Student: The target is a phage tail assembly protein from Negativicutes: MKEKENELVNAEIVDQENILHLTTPLPNGQTEIYFDFAKLNGYALLACMSQAKKKDKLMTVPALSMEYQAMVAAAAAKMKYDDILNLSGPDFMAACLKAQNFLLPKEP

The starting design is an 80-residue minibinder: SKKEKLFKEQEKLMDKYFEYNLKIVENQPDFEKIAIQLFKSFKQSIMKLFRKVVPPEMLEEYFKSAEKALKKYIEKKKKQ

The predicted pose of the binder on its target:
Amino acid sequence: MKEKENELVNAEIVDQENILHLTTPLPNGQTEIYFDFAKLNGYALLACMSQAKKKDKLMTVPALSMEYQAMVAAAAAKMKYDDILNLSGPDFMAACLKAQNFLLPKEP
Amino acid sequence: SKKEKLFKEQEKLMDKYFEYNLKIVENQPDFEKIAIQLFKSFKQSIMKLFRKVVPPEMLEEYFKSAEKALKKYIEKKKKQ
Repeated sequence: MKEKENELVNAEIVDQENILHLTTPLPNGQTEIYFDFAKLNGYALLACMSQAKKKDKLMTVPALSMEYQAMVAAAAAKMKYDDILNLSGPDFMAACLKAQNFLLPKEP
Repeated sequence: SKKEKLFKEQEKLMDKYFEYNLKIVENQPDFEKIAIQLFKSFKQSIMKLFRKVVPPEMLEEYFKSAEKALKKYIEKKKKQ
């Protein structure tokens, strides 16, 4: 992947990492989800991994597993996994992509 | 119908998501194995999300088309 393309994608993903503007409000009326990825420590990530492996037996690259991404997004938002799964299709995919960006190694 | 139109819009997001994942791993030494596993995992997750929302036939049609596209992409990479 070209270095310039990585920089543009990383900048866009960083803008999207913390706040998801929902297309469909949550049941409580909330229109945004804040993802505090920086507060997730290694224990939290390993716990998410352990749960995700139970649901995605085909996991090869954890950062690209939708199940792991959803677990990490839920942990960062202090929401239940099922609450992430109950988002609208577009909002769910956006949440997964935010978690994916957090989980991917940054190129030097 | 409106449900079918909304799912077609969702298919575009699903296509972009999977294409992005393929690009992330396309230079890995065992790309073919990784891509196939990514597709299977992606399919499981999407089925879980949408099996109660859309007719099963629409999901199967989407994945048949997506699998064909993946196989063509993998064969193209082998010839390079």

What does the site look like?

Tutor: Two binder helices cover a hydrophobic patch that includes target L64, M66, F92 and M93, with the target's acidic D56 and E67 alongside. All effects on binding are estimated from modeled structures, and none has been tested experimentally.

Student: With the start as the reference, what does Y17S+L49Y do?

Tutor: Predicted affinity falls. Binder Y17 originally rests against target M66, M93 and L97 and hydrogen-bonds to Q69, while binder L49 meets target L85 and F92. The variant cannot be placed reliably, so its contacts are unknown.

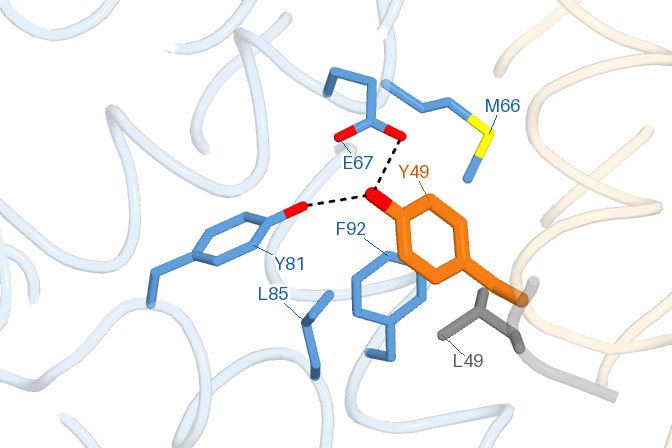
L49Y near target M66, L85 and F92, with the old side chain gray, the new one orange and target residues blue. Each close-up shows one of several predicted models, with close polar atoms joined by dashes; the text follows the consensus of the predictions, so the two can differ.

Student: And Y17F+N21D?

Tutor: This is expected to hurt. It removes the tyrosine hydroxyl and puts a charge where binder N21 touches target L64 and hydrogen-bonds to Q100. Either could matter, but there is no dependable pose to consult.

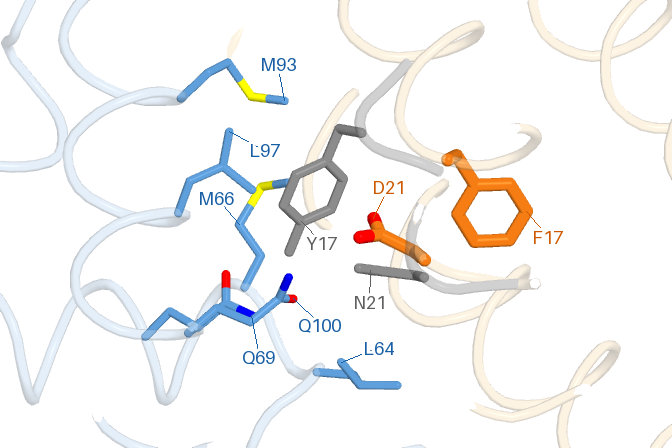
Y17F+N21D overlaid on the reference pose, near target L64, Q69 and Q100.

Student: What about Y17W+S45A?

Tutor: It is predicted to impair binding. The ring grows, and the serine against target M66 loses its hydroxyl. Placement is again uncertain, and neither mutation can be blamed individually.

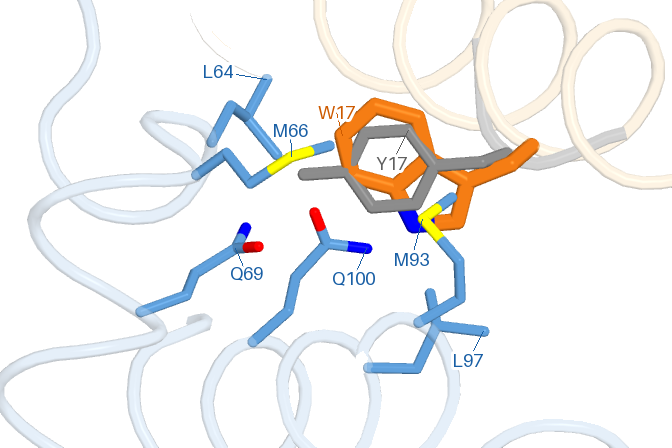
Y17W overlaid on the reference pose, near target M66, M93 and L97.

Student: How does M14F fare?

Tutor: Predicted affinity rises sharply, making this the reference. Methionine only grazes target M93, whereas phenylalanine packs against it, probably covering that hydrophobic surface better. On the second helix, binder Q44 gains contact with target L58, and binder S45 and K48 gain hydrogen bonds to target E67 and the K55 backbone, respectively.

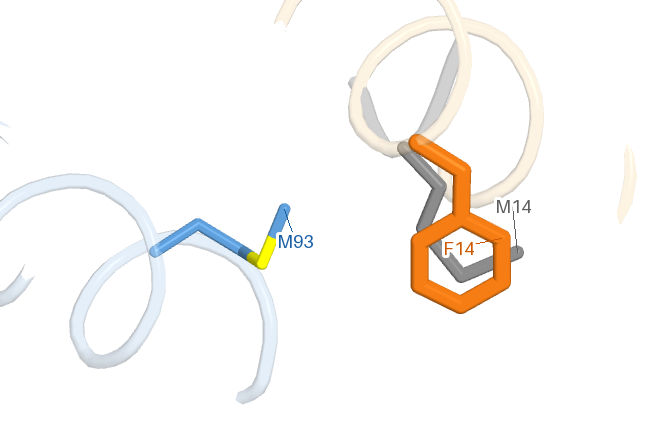
M14F beside target M93.

Student: What does L49I do on that background?

Tutor: It is predicted to improve binding and is carried forward. Isoleucine keeps leucine's contacts with target M66 and F92 but gives up L85. Its branching may fit better, though the contacts alone don't explain the gain.

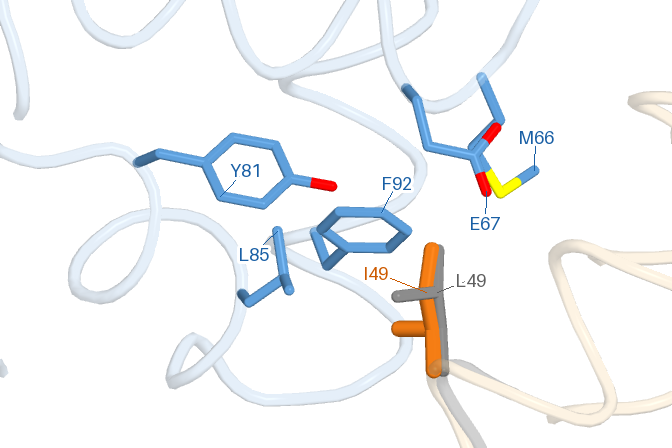
L49I among target M66, L85 and F92.

Student: And S41K?

Tutor: Predicted affinity falls steeply. Serine's hydrogen bond to target D56 becomes a salt bridge, but binder Q44 loses target L58. Lysine may be too long here despite its complementary charge.

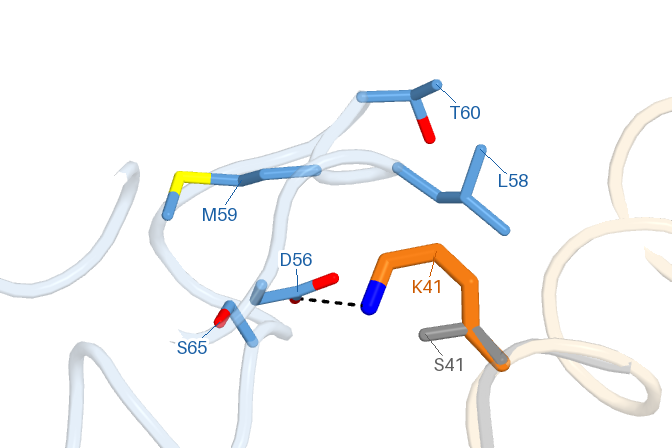
S41K near target D56 and L58, with the old binder overlaid on the new pose.

Student: What happens with N21H?

Tutor: It is expected to hurt badly. Histidine keeps the contact with target L64 and hydrogen-bonds to Q100, which asparagine no longer does in this reference. However, binder Y17 loses a hydrogen bond to the target L64 backbone, and binder S41 loses target L58. Accommodating the ring may disturb the wider fit.

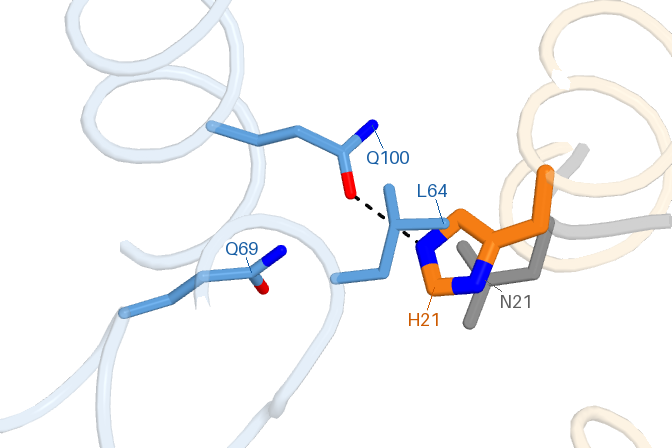
N21H beside target L64, Q69 and Q100.

Student: How about L13I+I46V?

Tutor: Predicted affinity rises, and both mutations join the reference. Binder I13 reaches target M93 as well as P90, while the smaller V46 still meets target M66. Binder Y17's bond to the target L64 backbone disappears, so that bond seems dispensable. The added packing may help, but neither mutation is assessed alone.

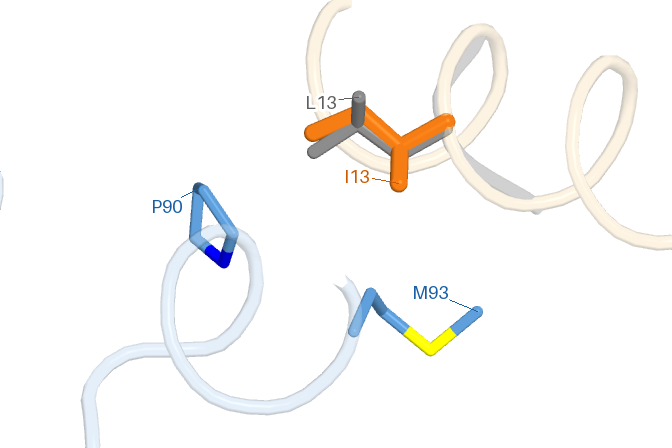
L13I beside target P90 and M93.

Student: What does Y17Q do?

Tutor: It is predicted to impair binding. The binder adopts a different pose, with glutamine hydrogen-bonding to target D56 and touching L64 and S65, in place of tyrosine's contacts with M66, Q69, M93 and L97. This suggests that tyrosine helps set the binder's orientation.

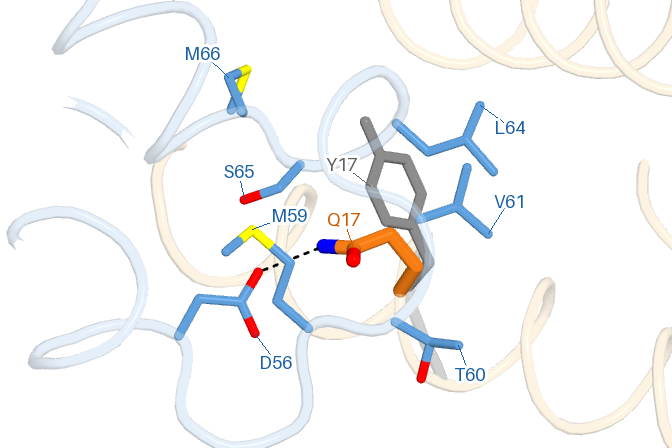
Y17Q near target D56, L64 and S65, with the old binder overlaid on the new pose.

Student: And K40L?

Tutor: Predicted affinity is essentially unchanged, so the reference stays. Both side chains merely brush target L58, which probably leaves leucine little surface to bury.

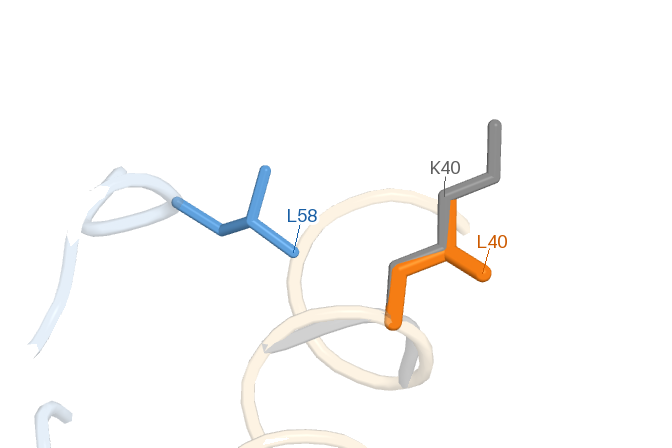
K40L beside target L58.

Student: What about S45R+K48R?

Tutor: The pair is expected to hurt considerably. Binder R45 keeps target M66, turns serine's hydrogen bond with E67 into a salt bridge, and reaches D56 and the K55 backbone. Binder R48, though, loses lysine's bonds to that same backbone and to target E67. One arginine appears to take over its neighbor's partners, possibly crowding the site.

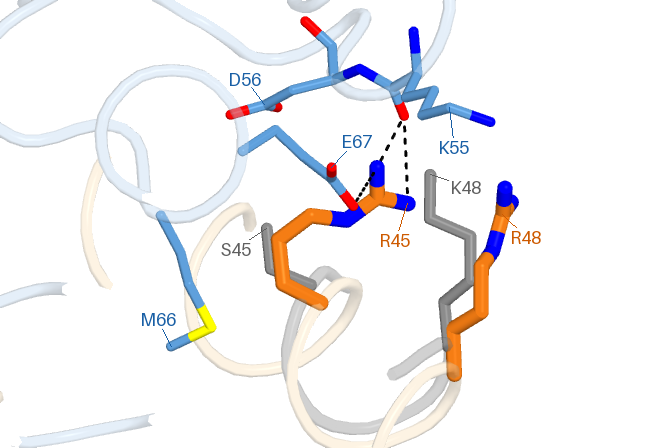
S45R+K48R near target K55, D56, M66 and E67.

Student: How does Q37N compare?

Tutor: Predicted affinity holds about level, and the reference keeps glutamine. Either amide rests on target T60, so this difference in length seems unimportant.

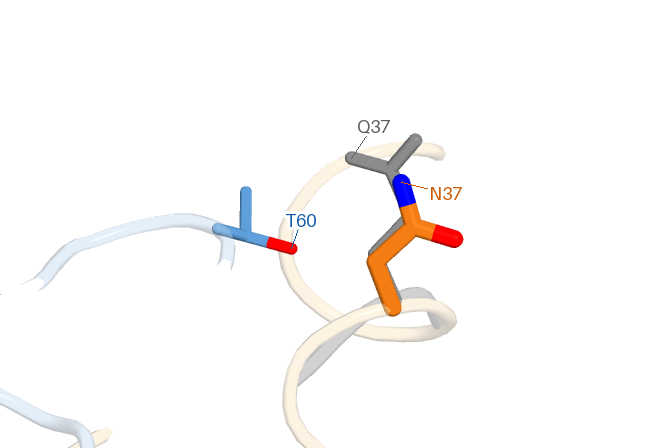
Q37N beside target T60.

Student: And Q44R?

Tutor: It is expected to make little difference and is not adopted. Arginine retains target L58, adds K57 and hydrogen-bonds to the K55 backbone. The cost of placing a flexible, positive side chain near lysines may offset those contacts.

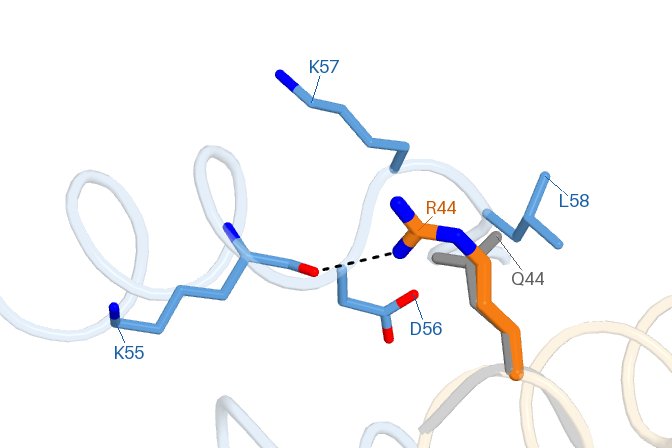
Q44R near target K55, K57 and L58.

Student: What does N21L do?

Tutor: Predicted affinity falls a long way. Leucine touches target L64 as asparagine does, and binder I49 gains target L85, so the contacts offer no clear cause. Taken with histidine, it suggests that this position prefers a small polar side chain.

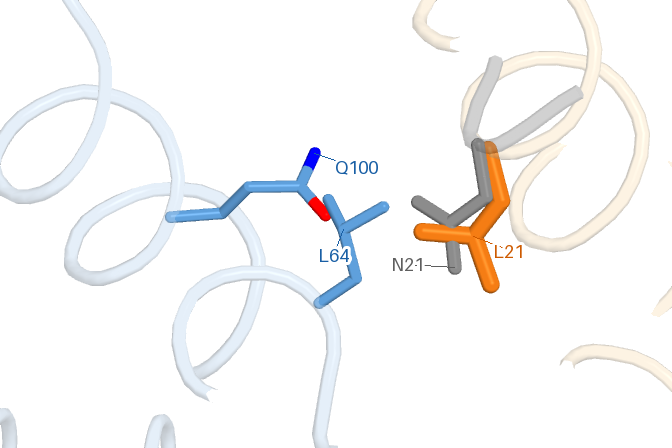
N21L beside target L64 and Q100.

Student: What happens with I13M+K48Q?

Tutor: It is predicted to impair binding greatly. Methionine adds target A94 to P90 and M93, but glutamine has no lasting contact, forfeiting lysine's bonds to target E67 and the K55 backbone. Binder Q37 also loses target T60. The missing salt bridge is a plausible cause, although methionine could contribute.

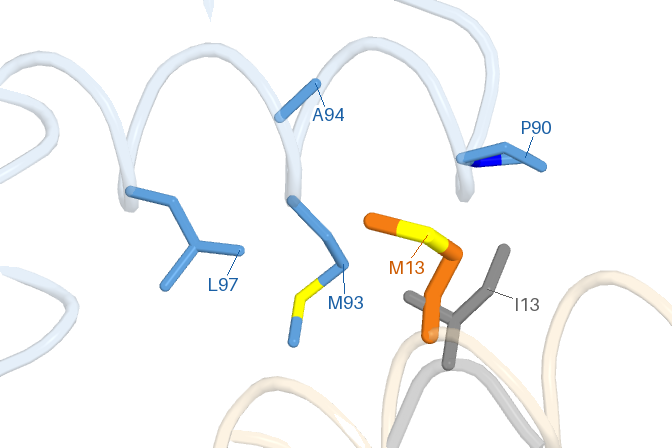
I13M near target P90, M93 and A94.

Student: How about Y17I?

Tutor: Predicted affinity falls sharply. Isoleucine keeps target M93 and L97 but loses M66 and Q69, hydrogen bond included. Binder Q10, I13 and Q44 lose contacts too. Hydrophobicity apparently cannot replace tyrosine's reach and polar tip.

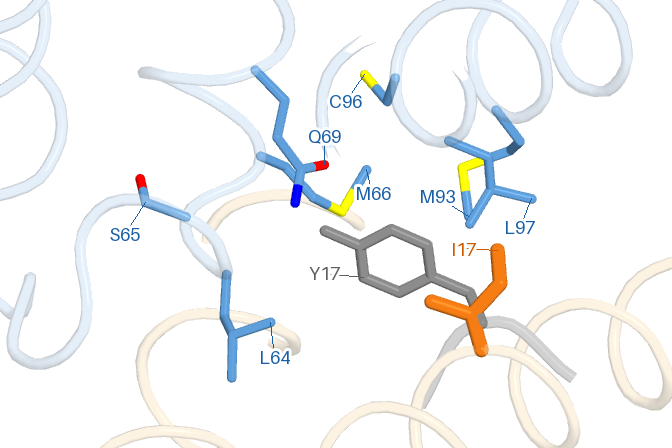
Y17I among target M66, Q69, M93 and L97.

Student: And V46Y?

Tutor: That is expected to hurt severely. Valine sits against target M66, whereas tyrosine hardly engages it. Despite contacts gained elsewhere, the ring is probably a poor fit for a space that accepts valine or isoleucine.

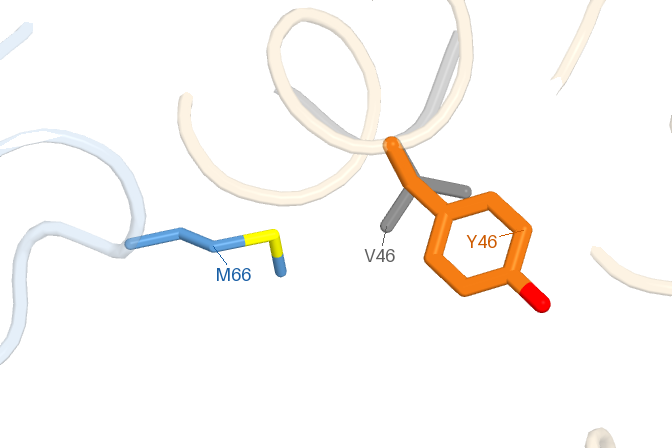
V46Y beside target M66.

Student: Which variant ranks best overall?

Tutor: L13I+M14F+I46V+L49I, with a confidently modeled interface and predicted affinity far above the start's. Its sequence is: SKKEKLFKEQEKIFDKYFEYNLKIVENQPDFEKIAIQLFKSFKQSVMKIFRKVVPPEMLEEYFKSAEKALKKYIEKKKKQ

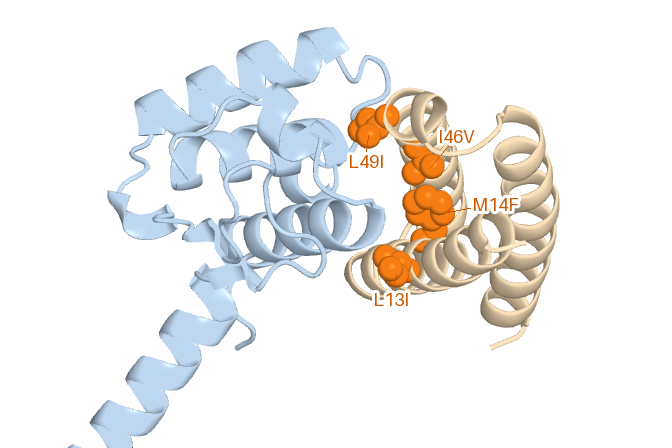
The final complex, with the target pale blue, the binder pale orange and side chains that differ from the start as orange spheres.

Student: So what does this target want from a binder?

Tutor: The predictions favor close hydrophobic packing around target M93 and M66. On the binder's first helix, that means phenylalanine at 14 and tyrosine at 17, which also bonds to target Q69. Compact branched residues complete the patch: isoleucine at 49 and, supported only as a pair, isoleucine at 13 with valine at 46.

Around that core, they favor keeping the binder's small polar N21 and S41, and probably S45 and K48 opposite target E67. The substitutions at binder positions 37, 40 and 44 matter little. They argue against replacing Y17, enlarging 21, 41 or 46, or sacrificing K48's bonds, even when a variant gains contacts elsewhere.